# Designing a nanobody against Gar1

The target was Gar1, a component of the H/ACA RNA-protein complex, from Candidatus Methanomassiliicoccus intestinalis.

Target sequence: MKFLGTVSKINYDGKLIVRGSFAPNPRDRIVDNRNKPVGQVGRVFGPVDSPYILVRPNGKGGMLSLIGKQVYIEEVTYNAKGKRRDRRN

Starting nanobody, numbered sequentially along the chain: QVQLVESGGGLVQAGGSLRLSCAASGSTGEILIMGWYRQAPGKQRELVATIDFEGDKHYADSVKGRFTISRDNAKNTVYLQMNSLKPEDTAVYYCRHEVLYGFDVLGYWGQGTQVTVSS

The predicted pose of the binder on its target:
Amino acid sequence: MKFLGTVSKINYDGKLIVRGSFAPNPRDRIVDNRNKPVGQVGRVFGPVDSPYILVRPNGKGGMLSLIGKQVYIEEVTYNAKGKRRDRRN
Amino acid sequence: QVQLVESGGGLVQAGGSLRLSCAASGSTGEILIMGWYRQAPGKQRELVATIDFEGDKHYADSVKGRFTISRDNAKNTVYLQMNSLKPEDTAVYYCRHEVLYGFDVLGYWGQGTQVTVSS
Repeated sequence: MKFLGTVSKINYDGKLIVRGSFAPNPRDRIVDNRNKPVGQVGRVFGPVDSPYILVRPNGKGGMLSLIGKQVYIEEVTYNAKGKRRDRRN
Repeated sequence: QVQLVESGGGLVQAGGSLRLSCAASGSTGEILIMGWYRQAPGKQRELVATIDFEGDKHYADSVKGRFTISRDNAKNTVYLQMNSLKPEDTAVYYCRHEVLYGFDVLGYWGQGTQVTVSS
């Protein structure tokens, strides 16, 4: 998993804003430091050298504990049974 | 839905100062970033300064140490204090807000204010 940034803000409707170290690709999946799903990249905005990322959360619950935590781009692998394969950009 | 009105531009001699203001009105979502851009004739619009919802400020290298961005959240107003002005600072200055609406971030521009720095 690749370090993306730190969760800066969580709105009451569960949207996260991450202070990024780089601009990720659209649809990149985001995980915490335990590789647990957090959400997906939505919009990238803000300064070019320190972008913000609007993140669509995967679900509800527990998200407020993420403020100040580091988040990562998920590295997705697939198995030989032909399940959908996701690759990092 | 959001209307941005800039003021404070004008003609000033090199070494002088100006203060730009930009007030937001209308129906707004959550304002995440306020900023100033500029465009000189024949050039692309370029970032000058931003201030975000955490109070973090960013400046173009060409203005660091001379320009200061600030805001008044009660008035939904962003300011640009421009000191030690140079002829190269001559441009139309545009206010921009980036606003959260649902799962989107929308940008709004003011109409611009002219800054002219003479030698």

Every structure and binding outcome here was computed, and none was tested by experiment.

## D to L at position 52

With D to L at position 52, the binder was expected to bind less tightly. This CDR2 aspartate had formed a salt bridge with Gar1's R19, and had both hydrogen-bonded to and rested against Gar1's Y52. Leucine can make neither polar bond, which may be why the design could not be placed reliably.

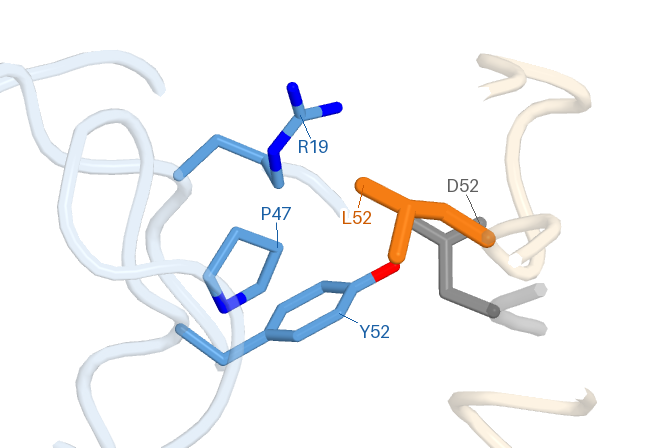
D to L at position 52 near Gar1's R19, P47 and Y52, with the old side chain gray, the new one orange and target residues blue. Only one of the repeated predictions is pictured each time, with dashes for its possible hydrogen bonds; some don't hold up in repeat predictions, and the text doesn't count them.

## F to W at position 103

Predicted affinity after F to W at position 103 stood above that of the running best. In CDR3, phenylalanine had lain against Gar1's K15 and R56. Tryptophan kept both and also reached P57, so its broader ring probably covered more of this strand surface. The mutation was carried forward.

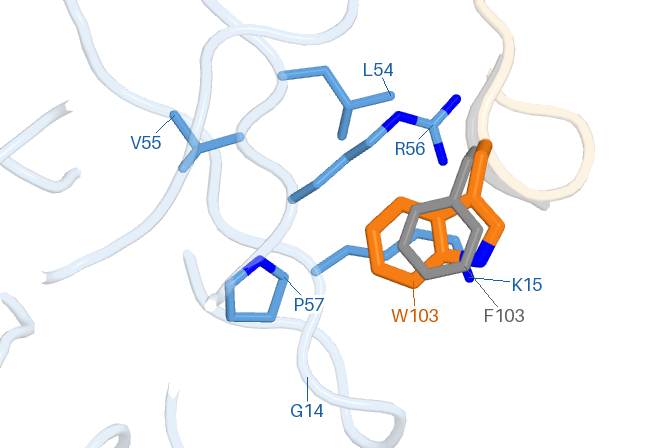
F to W at position 103, with Gar1's K15, R56 and P57.

## V to A at position 105

With V to A at position 105, modelled binding suffered badly. The CDR3 valine had touched Gar1's F45, and the alanine design had no dependable binding arrangement. Removing two methyl groups probably left a gap beside that aromatic ring.

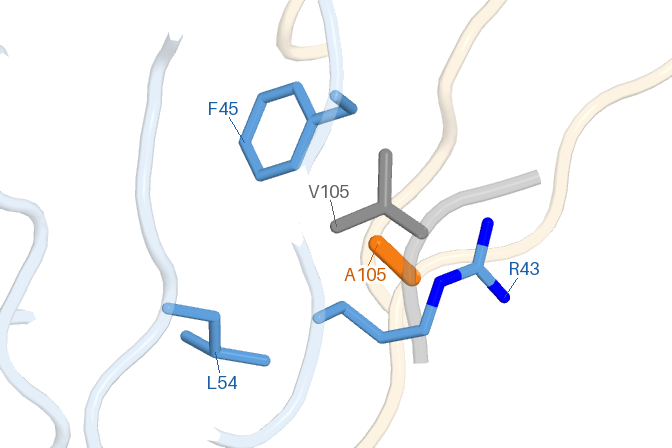
V to A at position 105, with Gar1's R43, F45 and L54.

## L to F at position 32

Grafting L to F at position 32 onto the running best was predicted to loosen its grip greatly. The CDR1 leucine had nestled against Gar1's I17 and F45, whereas the new design found no convincing fit. Phenylalanine is also hydrophobic, so its larger, rigid shape was the likely problem.

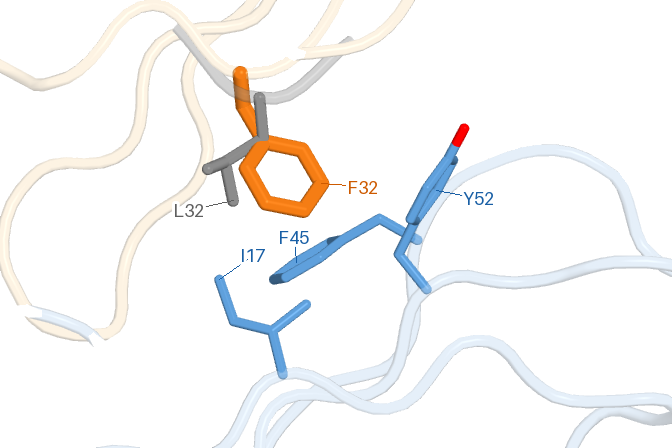
L to F at position 32, with Gar1's I17, F45 and Y52.

## E to D at position 30

For the variant with E to D at position 30, predicted affinity fell relative to the running best. The CDR1 glutamate had made a salt bridge with Gar1's K9 and a hydrogen bond to its N11. Aspartate, equally charged but one carbon shorter, only grazed N11, suggesting that reach mattered. The binder's I33 and D56 also lost their packing against Gar1's Y52 and R19, respectively.

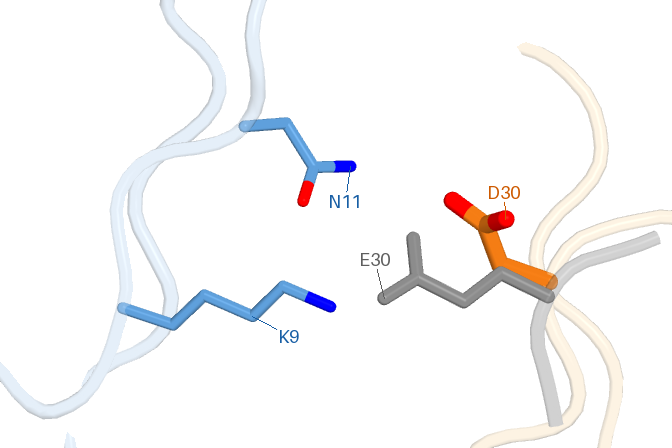
E to D at position 30, with Gar1's K9 and N11.

## L to T at position 100 and D to Y at position 104

With L to T at position 100 and D to Y at position 104, the binder was expected to bind far less tightly. In CDR3, L100 had leaned on Gar1's K15 and L54, while D104 had paired with its R43. No trustworthy complex emerged. Less hydrophobic bulk, the missing charge or both could have been responsible.

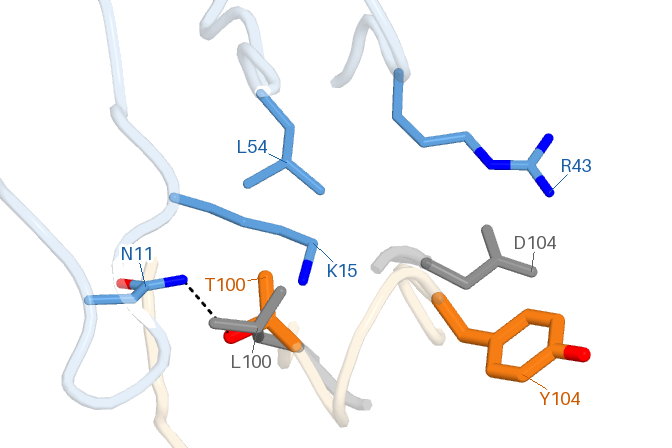
L to T at position 100 and D to Y at position 104, with Gar1's N11, K15, R43 and L54.

## T to D at position 50

Predicted affinity after T to D at position 50 stood far below that of the running best. The CDR2 threonine had sat against P47 in a Gar1 loop, and the mutant's placement was uncertain. A proline ring offers a carboxylate no partner, so burying the charge there was probably costly.

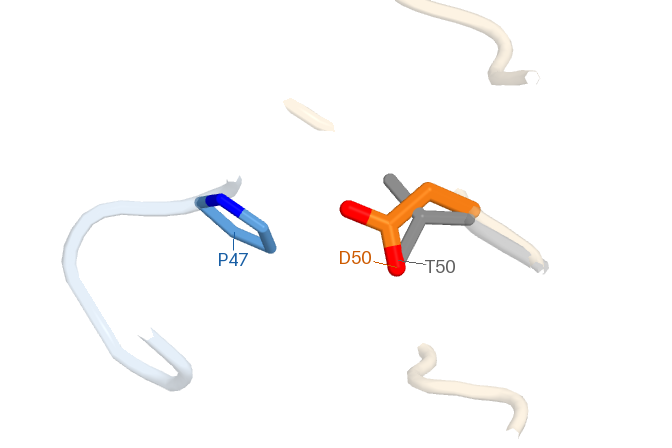
T to D at position 50 near Gar1's P47, with the variant laid onto the earlier design's pose.

## E to Y at position 54 and V to I at position 105

With E to Y at position 54 and V to I at position 105, modelled binding improved greatly. In CDR2, glutamate had hydrogen-bonded to Gar1's S8, and tyrosine bonded to that residue's backbone. In CDR3, valine had touched only Gar1's F45, while isoleucine reached its R43 and L54 too. The binder's D56 lost some packing against Gar1's R19.

Isoleucine's extra carbon plausibly filled the site better, consistent with the earlier loss with alanine, but neither mutation was tested alone. Both joined W103 in the running best.

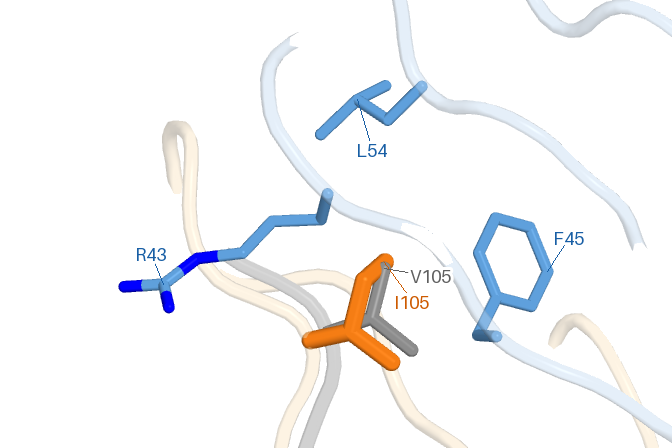
V to I at position 105, with Gar1's R43, F45 and L54.

## T to S at position 28 and L to V at position 106

Grafting T to S at position 28 and L to V at position 106 onto the running best left its predicted grip about the same. Neither position, in CDR1 and CDR3 respectively, touched Gar1 consistently before or after, so trimming them probably cost the interface little. The pair was not kept.

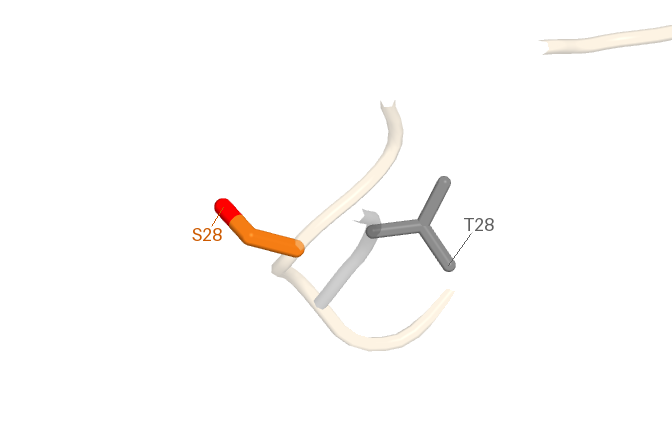
T to S at position 28, with no target residue close enough to draw.

## D to N at position 52

For the variant with D to N at position 52, predicted affinity fell sharply, and the binder had no well-defined position on the target. Asparagine resembles aspartate and could in principle still hydrogen-bond to Gar1's Y52, but it cannot form the salt bridge with R19. Together with the leucine result, this suggested that the charge mattered.

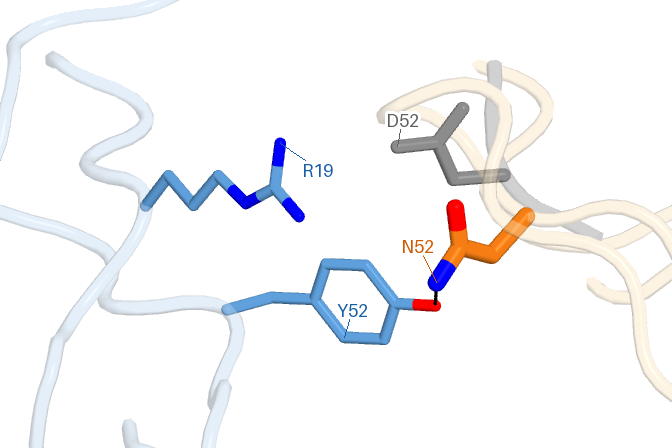
D to N at position 52, with Gar1's R19 and Y52.

## D to E at position 52

With D to E at position 52, the binder was expected to bind far less tightly. Glutamate still touched Gar1's Y52 but lost both the hydrogen bond to it and the salt bridge with R19. The binder's F53 also left Gar1's Y52, and its W103 traded P57 for V55 and a backbone hydrogen bond with R43. The site apparently needed a negative charge at aspartate's shorter reach.

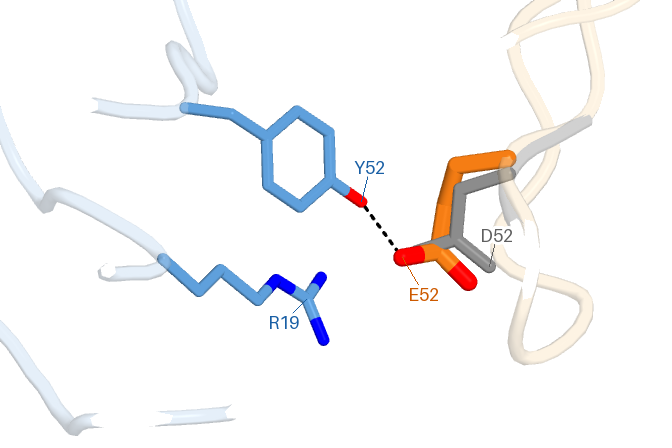
D to E at position 52, with Gar1's R19 and Y52.

## T to S at position 28 and Y to E at position 101

Predicted affinity after T to S at position 28 and Y to E at position 101 stood far below that of the running best. Neither position had a lasting target contact before or after, yet the binder's I33, T50 and Y54 lost theirs with Gar1's Y52, P47 and S8, respectively.

S28 had been tolerated in an earlier pair, making the CDR3 mutation the likelier cause. Y101 may have supported the loop's shape, though the contacts did not reveal a mechanism.

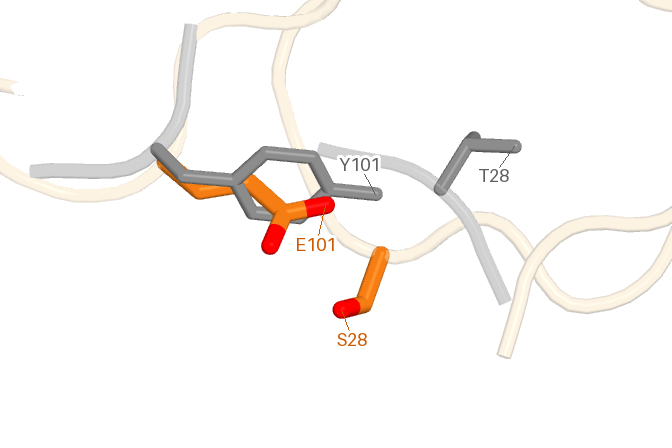
T to S at position 28 and Y to E at position 101, with no target residue close enough to draw.

## K to T at position 57

With K to T at position 57, modelled binding was essentially unaffected. Neither side chain at this CDR2 position engaged Gar1 consistently, which probably explained why losing the positive charge mattered so little. The running best kept its lysine.

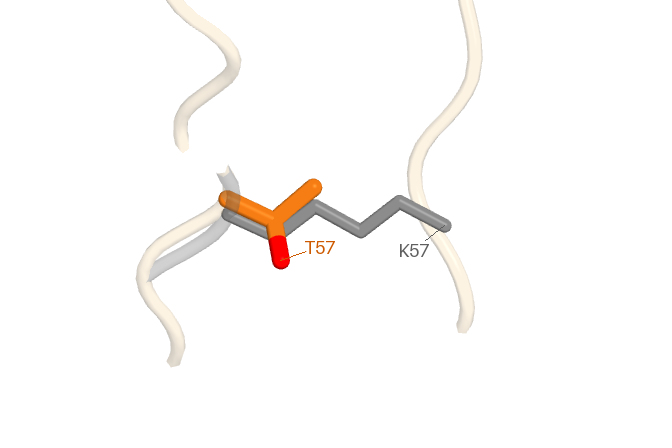
K to T at position 57, with no target residue close enough to draw.

## V to I at position 99

Grafting V to I at position 99 onto the running best left its predicted grip about the same. This CDR3 position made no persistent contact with either residue, so the added carbon seemingly had no target surface to cover. Valine stayed.

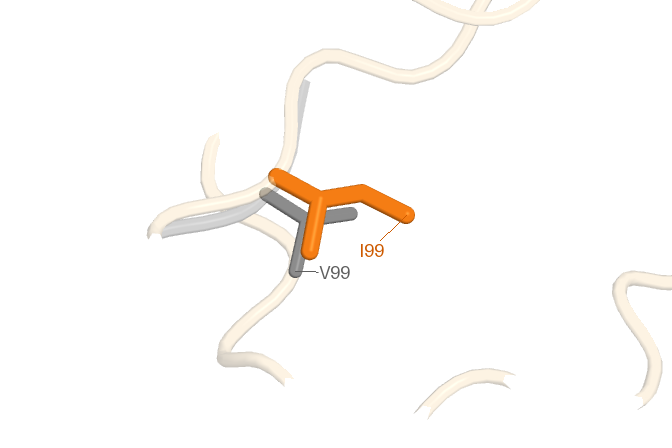
V to I at position 99, with no target residue close enough to draw.

## Y to E at position 54 and W to L at position 103

For the variant with Y to E at position 54 and W to L at position 103, predicted affinity fell steeply. Replacing tyrosine's backbone bond to Gar1's S8, glutamate hydrogen-bonded to S8 and Y52, lay against Y52 and formed a salt bridge with R19. Tryptophan had by now covered Gar1's K15, L54, R56 and P57, but leucine kept only K15.

The binder's E30 also lost its bond to Gar1's N11, while I33 and T50 slipped off Gar1's Y52 and P47. The new polar bonds apparently could not offset these losses, although neither mutation could be blamed alone.

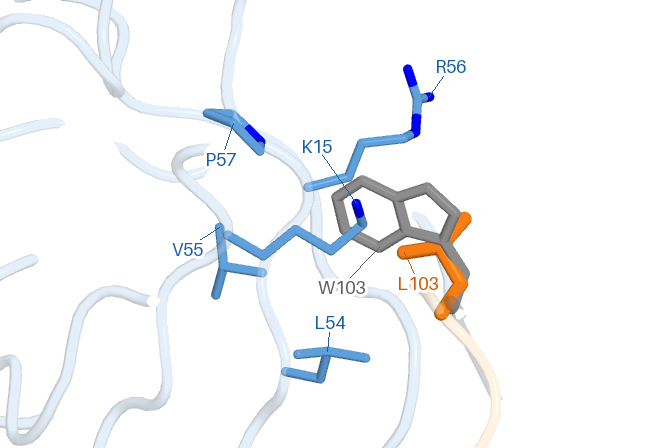
W to L at position 103, with Gar1's K15, L54, R56 and P57.

## E to G at position 30

With E to G at position 30, the binder was expected to bind far less tightly, and it had no reliable docked position. Glycine has no side chain to reach Gar1's K9 or N11, and it may also have made CDR1 floppier. As with aspartate, the result pointed to a need for glutamate's length.

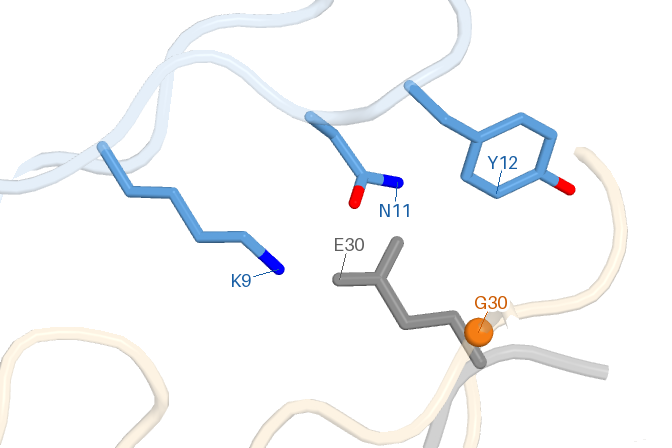
E to G at position 30, with Gar1's K9, N11 and Y12.

## E to R at position 98

Predicted affinity after E to R at position 98 stood far below that of the running best. The CDR3 glutamate had hydrogen-bonded to the backbone of Gar1's G46, and the mutant gave no credible complex. Arginine is longer, oppositely charged and donates hydrogen bonds rather than accepting them, any of which could have disrupted that fit.

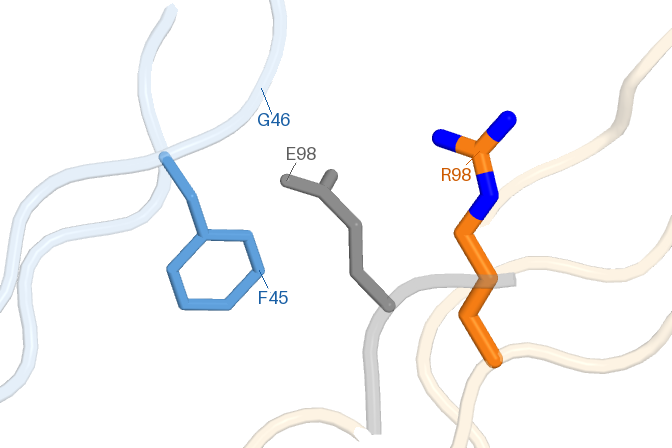
E to R at position 98, with Gar1's F45 and G46.

## F to L at position 53 and W to S at position 103

With F to L at position 53 and W to S at position 103, modelled binding suffered severely. CDR2's F53 had rested on Gar1's K9, I17 and Y52, and W103 on its K15, L54, R56 and P57. Without both rings, the binder could not be placed with confidence. Lost packing was the likely reason, with each mutation's share unknown.

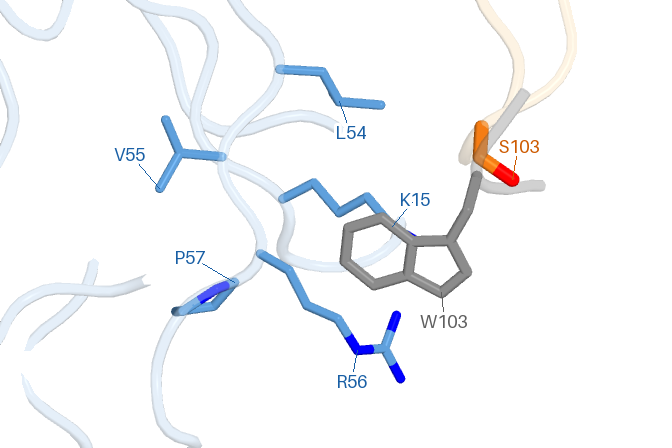
W to S at position 103, with Gar1's K15, L54, R56 and P57.

## I to T at position 33 and Y to S at position 54

Grafting I to T at position 33 and Y to S at position 54 onto the running best was predicted to loosen its grip greatly. CDR1's isoleucine had contacted Gar1's F45 and Y52, but threonine merely brushed F45. Serine hydrogen-bonded to Gar1's Y52 in place of tyrosine's bond to the S8 backbone.

The binder's L32, T50 and H58 lost contacts with Gar1's I17, P47 and D49, respectively. Its F53 gained F45, and W103 gained V55 and a backbone bond with R43. Together, the smaller side chains seemed to shift the interface into a poorer fit.

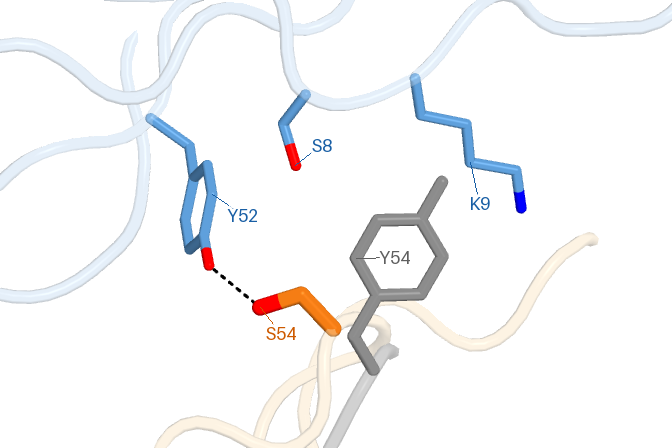
Y to S at position 54, with Gar1's S8, K9 and Y52.

## The final design

The best design carried E to Y at position 54, F to W at position 103 and V to I at position 105. It was predicted to bind far better than the starting nanobody, with moderate confidence in the modelled interface.

Final sequence: QVQLVESGGGLVQAGGSLRLSCAASGSTGEILIMGWYRQAPGKQRELVATIDFYGDKHYADSVKGRFTISRDNAKNTVYLQMNSLKPEDTAVYYCRHEVLYGWDILGYWGQGTQVTVSS

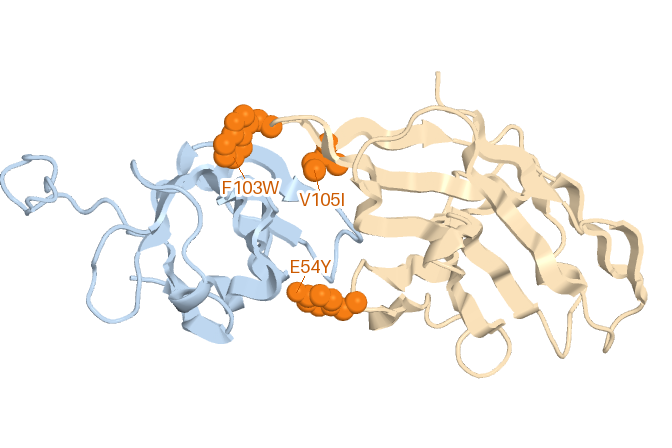
The final complex, with Gar1 pale blue, the binder pale orange and side chains that differ from the start as orange spheres.

## What Gar1 wants from a binder

The predictions favored closely fitted hydrophobic side chains across Gar1's strands. On the binder, that meant tryptophan at 103 over Gar1's K15, L54, R56 and P57, and leucine rather than phenylalanine at 32 against I17 and F45. Isoleucine at 105 and tyrosine at 54 were favored as a pair. The binder's I33, F53 and L100 added packing, though each was only changed alongside another residue.

They also favored acids of the right length: glutamate at 30 for Gar1's K9 and N11, aspartate at 52 for its R19 and Y52, and glutamate at 98 for its G46 backbone. The binder's D56 and D104 made further salt bridges with Gar1's R19 and R43.

The predictions argued against resizing or neutralizing the acids at 30 and 52, reversing the charge at 98, shrinking position 105, or placing an acid at 50 beside Gar1's P47. Binder positions 28, 57, 99 and 106 tolerated the modest changes tried, but the design that altered Y101 warned that residues with no direct contact may still matter.